The binder covers a surface of a DUF4286 domain-containing protein from a Verrucomicrobiota bacterium where a helical stretch, rich in polar and basic side chains, lies beside a group of β-strands bearing several small residues. All structures and binding effects described here are computed estimates, and confirming them would take experiments.

Target sequence: MIIYSVTVTIEAAIEREWLDWMQRVHVPDVLRTGCFAGATIYRPVEPKSDEPTYVIQYRCSSLAEYQRYRDDFAPALQKQHSNRFSGRFCASRQILQET

Starting design, an 82-residue minibinder: MNFEVLGMKYDKKLKIVSLRVKFEGKSFKIYFADNDNKFSFAAVEALDKNGKIDDFKGISEKEVKALIKEGIKFLEEYVKKQ

The two are predicted to dock like this:
Amino acid sequence: MIIYSVTVTIEAAIEREWLDWMQRVHVPDVLRTGCFAGATIYRPVEPKSDEPTYVIQYRCSSLAEYQRYRDDFAPALQKQHSNRFSGRFCASRQILQET
Amino acid sequence: MNFEVLGMKYDKKLKIVSLRVKFEGKSFKIYFADNDNKFSFAAVEALDKNGKIDDFKGISEKEVKALIKEGIKFLEEYVKKQ
Repeated sequence: MIIYSVTVTIEAAIEREWLDWMQRVHVPDVLRTGCFAGATIYRPVEPKSDEPTYVIQYRCSSLAEYQRYRDDFAPALQKQHSNRFSGRFCASRQILQET
Repeated sequence: MNFEVLGMKYDKKLKIVSLRVKFEGKSFKIYFADNDNKFSFAAVEALDKNGKIDDFKGISEKEVKALIKEGIKFLEEYVKKQ
């Protein structure tokens, strides 16, 4: 199993709005692409930043399915997020493989 | 601190500009949403030595913030010269 792990750091003032929108709109839109079997949002127990940090892990059956998401869907969904929260977040991603 | 732009692409359909950059010995592709020459961060990817996306390589928060700052600075200067 492949995990698409996205770490997002958010301005404190918009944390509630961002989390609500992620749960109600953005994560469902990502899942509607059909590339992922599910998603879970985590809050690190020991965050490295003074700003709110969340980890979204999308579960994917294979690297090829993740790469289909990355190449075909991710740009539009990343723009959806950026347009709404312009300048108020930073994010990075990493692919993890279950051993 | 060395920030070097190696390439730039513009997606007219999505209005996203991407920069292929070298920063402190590492390579990245960073994406910005373009709203009438107002650029905002969208995503960043690590690149391998061959310029291909390295899906397994992590990017630190410090690196992401620096890439955003330098990328926006480059794009703002680029637009002024057009």

Each variant is made from the running best, initially the starting design, and compared with it.

I53D/V64Y is predicted to weaken binding greatly. In the starting binder, Ile53 rests against target Arg70 and Val64 against target Cys90. The variant cannot be placed reliably, so the cause could be the loss of a nonpolar loop contact, the added bulk on the binder's helix, or both.

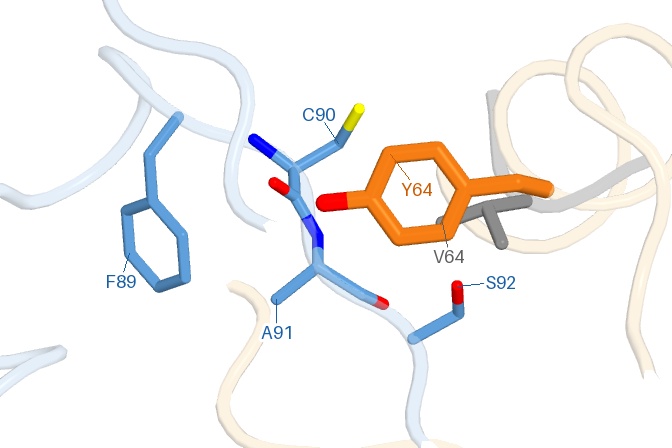
V64Y overlaid on the earlier design's pose, with the old side chain in gray, the new one in orange, and target Phe89, Cys90, Ala91 and Ser92 in blue. Throughout, dashed lines are the polar contacts of just the one model drawn; some don't hold up in repeat predictions, and the text doesn't count them.

I59W is far less likely to bind, by the model. The binder's loop residue Ile59 makes a backbone hydrogen bond to target Ser92. No dependable arrangement emerges with tryptophan, whose large ring may not fit so close to the target strand.

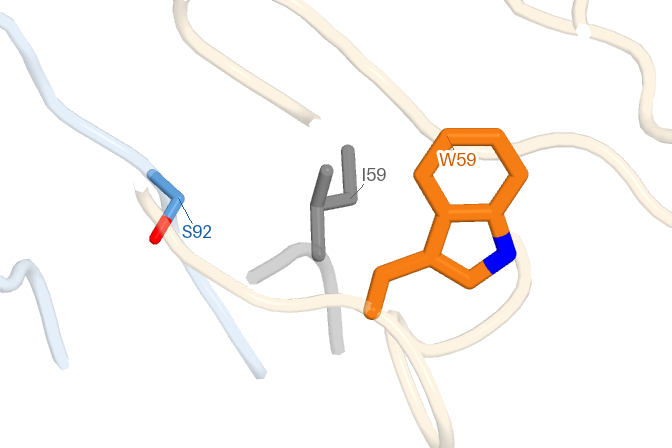
I59W overlaid on the earlier design's pose, beside target Ser92.

E45Y/I59T is predicted to strengthen binding and becomes the running best. On the binder's fourth strand, Glu45 forms a salt bridge with target Arg93, whereas Tyr45 lies against target Arg70 and hydrogen-bonds to target Gln78. Binder Thr59 trades the bond to target Ser92 for hydrogen bonding with the backbone of target Arg93, including a strand-like pairing of main chains. Nearby, binder Asp55 leaves target Ile95 and gains a hydrogen bond to target Gln67. Either substitution could drive the gain.

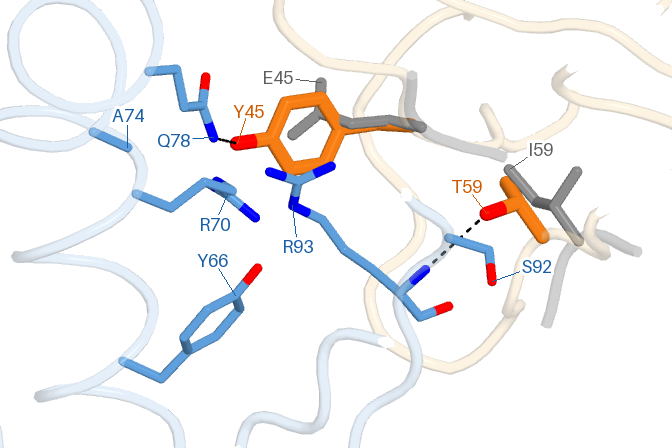
E45Y/I59T with target Tyr66, Arg70, Ala74, Gln78, Ser92 and Arg93.

A33H/E61M is expected to hurt severely. Beforehand, Ala33 on the binder's third strand touches target Lys79, and Glu61 on its helix sits near the like-charged target Glu51. Methionine would remove that repulsion, yet the variant has no trustworthy placement, leaving the responsible substitution unknown.

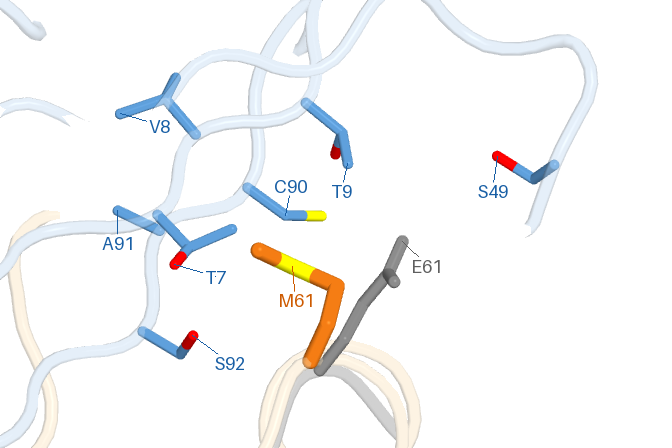
E61M among target Thr7, Thr9, Ser49, Cys90, Ala91 and Ser92.

With D55N, predicted binding weakens sharply. The binder's loop residue Asp55 lies against target Tyr66, hydrogen-bonds to target Gln67 and forms a salt bridge with target Arg70. Asparagine is similar in shape but neutral, and the complex becomes uncertain, which suggests that the negative charge matters.

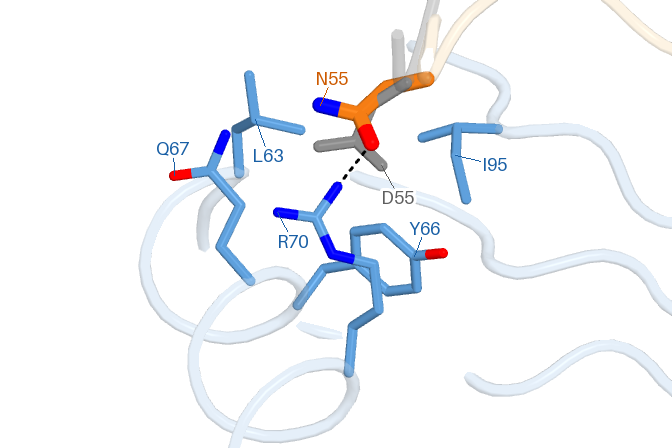
D55N with target Leu63, Tyr66, Gln67, Arg70 and Ile95.

D34V leaves predicted binding essentially unchanged and is not kept. Asp34, on the binder's third strand, only grazes target Lys79, and valine makes no lasting contact. Neighbouring Ala33 also loses touch with that lysine, at no evident cost.

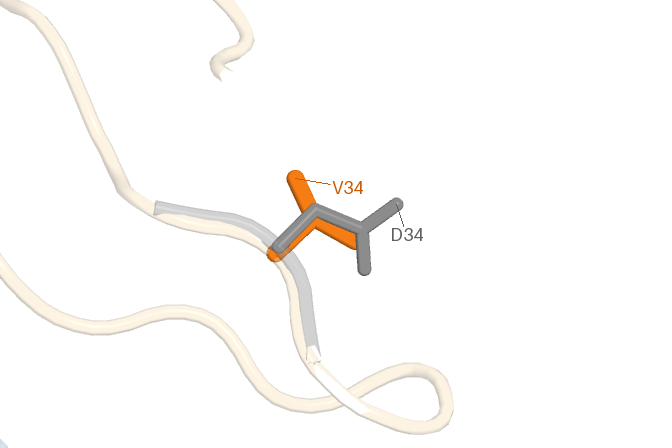
D34V, with no target residue near enough to be drawn.

By the model, L14Y/D55K is much less likely to bind. The binder's loop residue Leu14 covers target Pro75 and Ala76, while binder Asp55 pairs with target Arg70. The new contacts cannot be assigned. Placing lysine beside that arginine is a plausible cause, given D55N, although the tyrosine may contribute.

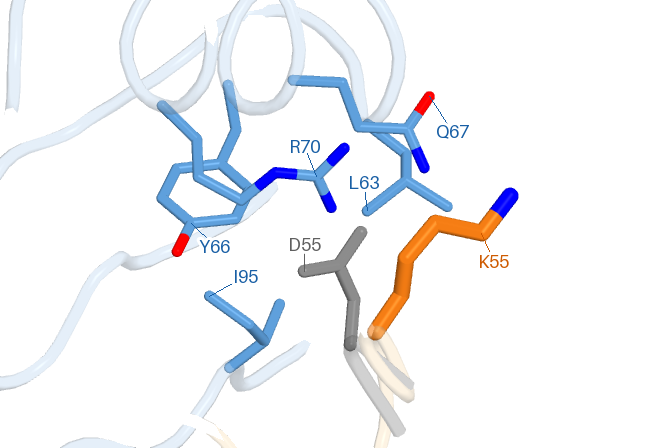
D55K overlaid on the earlier design's pose, near target Tyr66, Gln67 and Arg70.

N35Y is predicted to weaken binding. Asn35, on the binder's third strand, hydrogen-bonds to target Asn83, whereas tyrosine finds no stable partner. Binder Phe41 also loses contact with target Cys90. A short amide appears better matched to this polar spot than a long aromatic side chain.

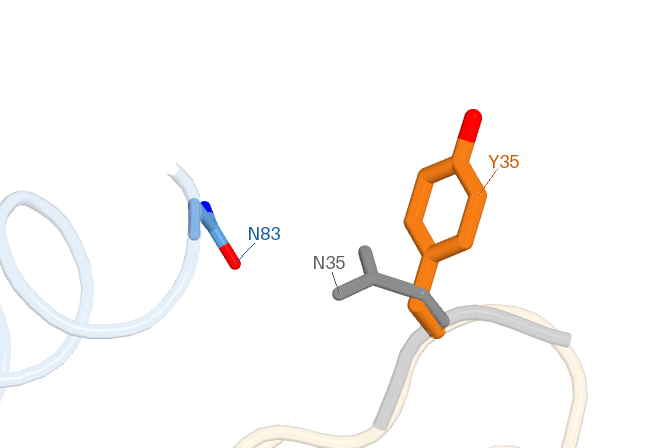
N35Y beside target Asn83.

A42L/K65M is expected to hurt. On the binder's fourth strand, Leu42 keeps alanine's contact with target Gln78 and also reaches target Lys79, but binder Leu14 comes away from target Pro75 and Ala76. On the binder's helix, Met65 still touches target Cys90 but cannot replace lysine's salt bridge with target Glu51. Either loss might outweigh the added contact.

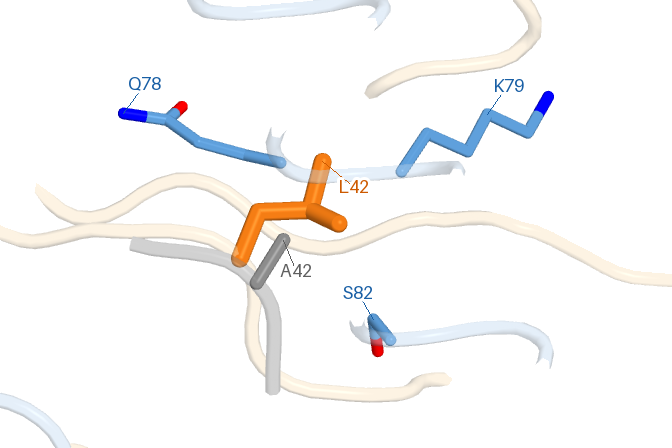
A42L with target Gln78, Lys79 and Ser82.

F56Y/E61L is more likely to bind, by the model, and both substitutions are carried forward. Binder Leu61 removes the negative charge near target Glu51 and spreads across target Thr7, Thr9, Cys90, Ala91 and Ser92, small uncharged residues that a leucine can readily cover. In the binder's loop, Tyr56 only brushes target Leu63, against which Phe56 rests more fully. The leucine makes the more visible change, but this pair does not separate the two effects.

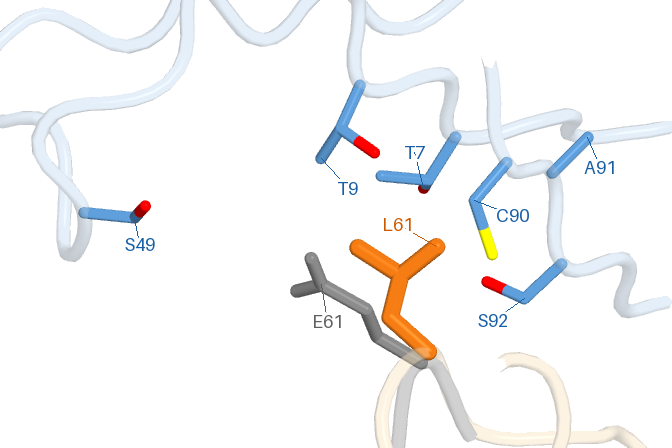
E61L with target Thr7, Thr9, Ser49, Cys90, Ala91 and Ser92.

For L14Q/G58Y, the prediction is weaker binding. Binder Gln14 retains the backbone hydrogen bond to target Lys79 but gives up leucine's nonpolar contact with target Pro75 and Ala76. In the binder's loop, Tyr58 leans on target Gln94, which glycine scarcely reaches, while adjacent Thr59 loses its hydrogen bonds to target Arg93. Replacing the flexible glycine may distort that loop.

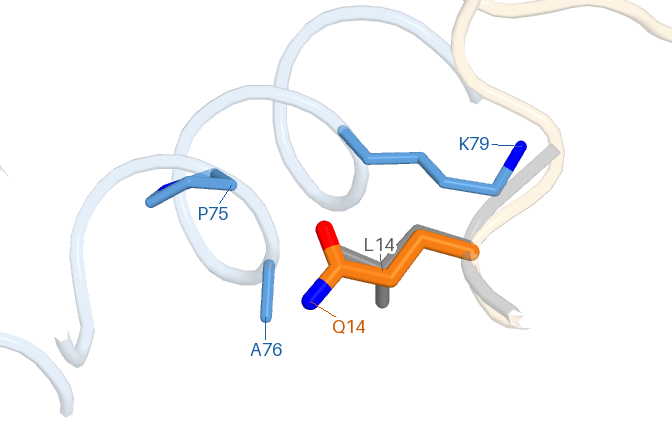
L14Q with target Pro75, Ala76 and Lys79.

A33V is expected to help and joins the running best. Binder Val33 touches target Lys79 as alanine does, while binder Lys15 loses its backbone hydrogen bond to that residue and binder Ala42 eases away from target Gln78. These contacts do not explain the gain, though valine's preference for β-strands might play a part.

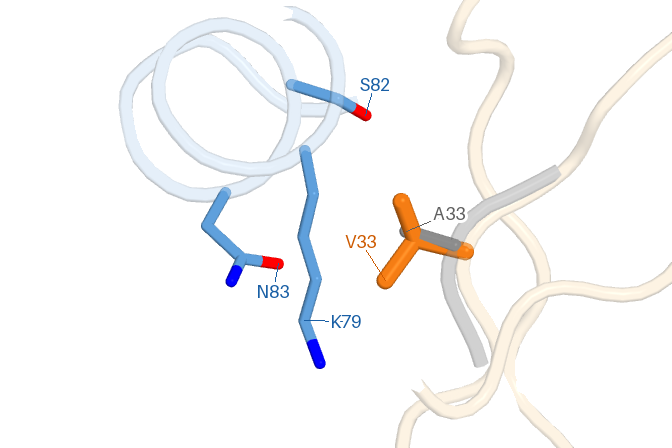
A33V with target Lys79, Ser82 and Asn83.

L61E makes no clear difference to predicted binding, so leucine stays. The restored binder glutamate exchanges broad contact with the target strands for a hydrogen bond to target Thr9, and again sits near target Glu51. This tolerance cautions against crediting leucine alone for the F56Y/E61L result.

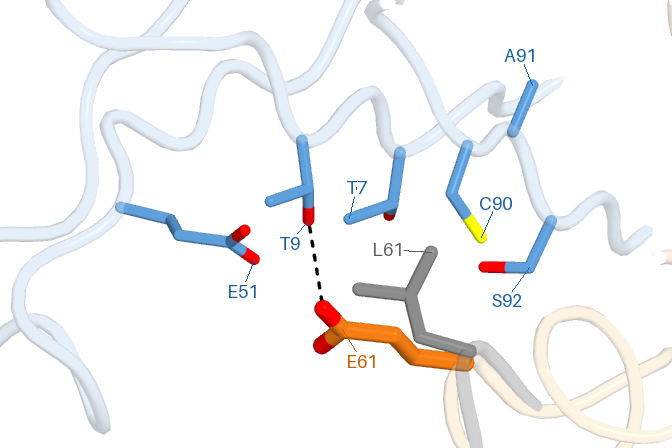
L61E with target Thr7, Thr9, Glu51, Cys90, Ala91 and Ser92.

N35S/A43N is predicted to weaken binding markedly. Binder Ser35 loses asparagine's hydrogen bond to target Asn83. On the binder's fourth strand, where Ala43 simply touches target Gln78, Asn43 hydrogen-bonds to target Gln78 and Arg93, but binder Thr59 loses its hold on that arginine's backbone. The new bonds apparently fail to compensate for those lost.

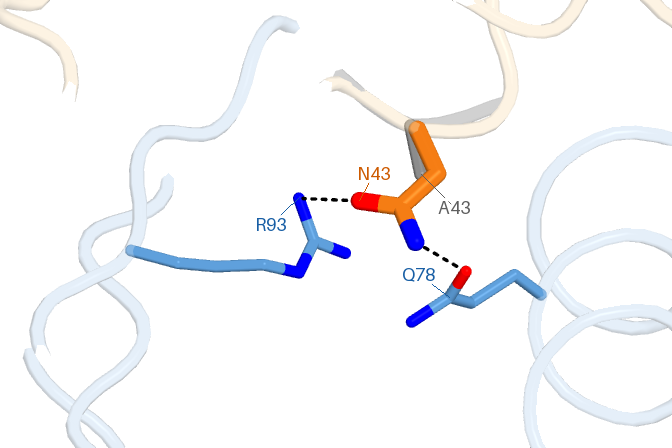
A43N with target Gln78 and Arg93.

I16Y/L61V is less likely to bind, by the model. On the binder's second strand, Tyr16 keeps isoleucine's contact with target Pro75 and adds hydrogen bonds to the target backbone at Pro75 and Lys79, but binder Leu14 loses contact with the proline. Binder Val61 reaches only target Thr9 within the patch that leucine covers. Crowding near the proline, the shorter helix side chain, or both may be responsible.

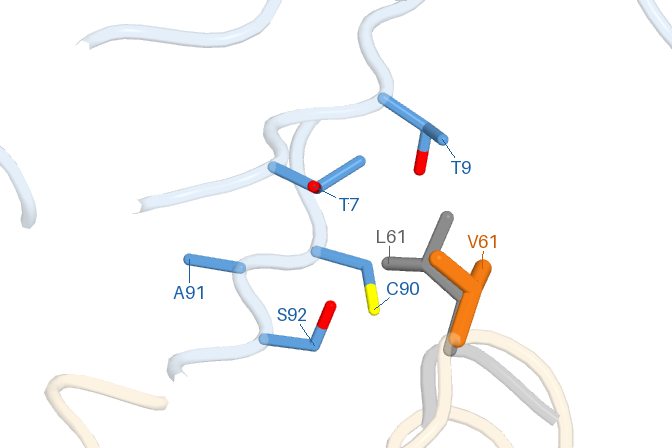
L61V with target Thr7, Thr9, Cys90, Ala91 and Ser92.

A42L/K65D is expected to hurt greatly. Binder Leu42 presses against target Gln78 and Lys79, where alanine makes little contact, while binder Leu14 and Ile16 leave target Pro75 and binder Asn35 loses its bond to target Asn83. Binder Asp65 forfeits the salt bridge to target Glu51 and hardly reaches target Cys90. Charge reversal may explain why the penalty exceeds that of A42L/K65M, although the parent designs also differ.

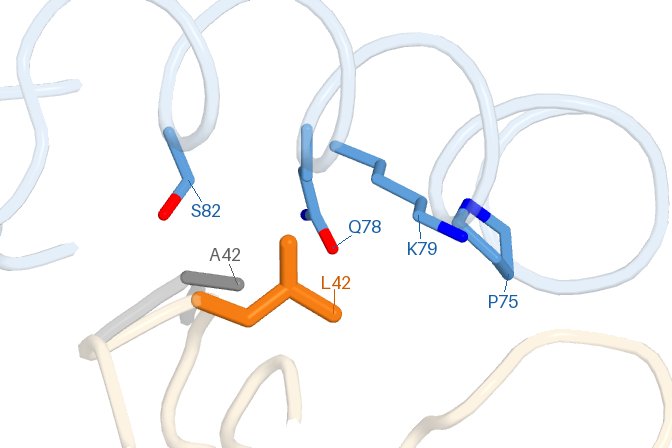
A42L with target Pro75, Gln78, Lys79 and Ser82.

The best design overall carries A33V/E45Y/F56Y/I59T/E61L. It is predicted to bind far better than the starting design, and its interface is modelled with confidence.

Final sequence: MNFEVLGMKYDKKLKIVSLRVKFEGKSFKIYFVDNDNKFSFAAVYALDKNGKIDDYKGTSLKEVKALIKEGIKFLEEYVKKQ

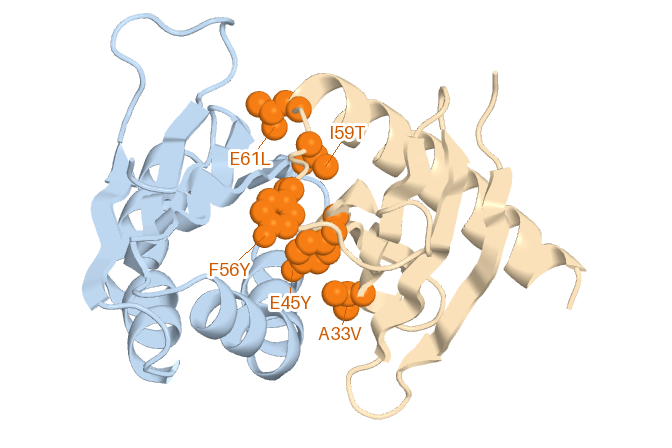
The whole final complex, with the target in pale blue, the binder in pale orange, and side chains that differ from the start as orange spheres.

Along the target's helical stretch, the predictions favor aspartate at binder position 55 facing target Arg70, asparagine at 35 facing target Asn83, and valine at 33 against target Lys79, each supported by a single substitution. Paired substitutions suggest keeping leucine at binder position 14 over target Pro75 and Ala76. Toward the target strands, they favor binder Tyr45 together with Thr59, which pairs with the backbone of target Arg93, and lysine at binder position 65 opposite target Glu51. With binder Tyr56 and Val33 present, position 61 accepts leucine or glutamate.

The predictions argue against removing the charge at binder position 55 or placing large aromatic residues at 35 and 59, and, less certainly, against enlarging positions 16, 42, 43, 58 and 64. Added contacts are not expected to help when the binder also loses its cover of target Pro75 or its backbone pairing with target Arg93.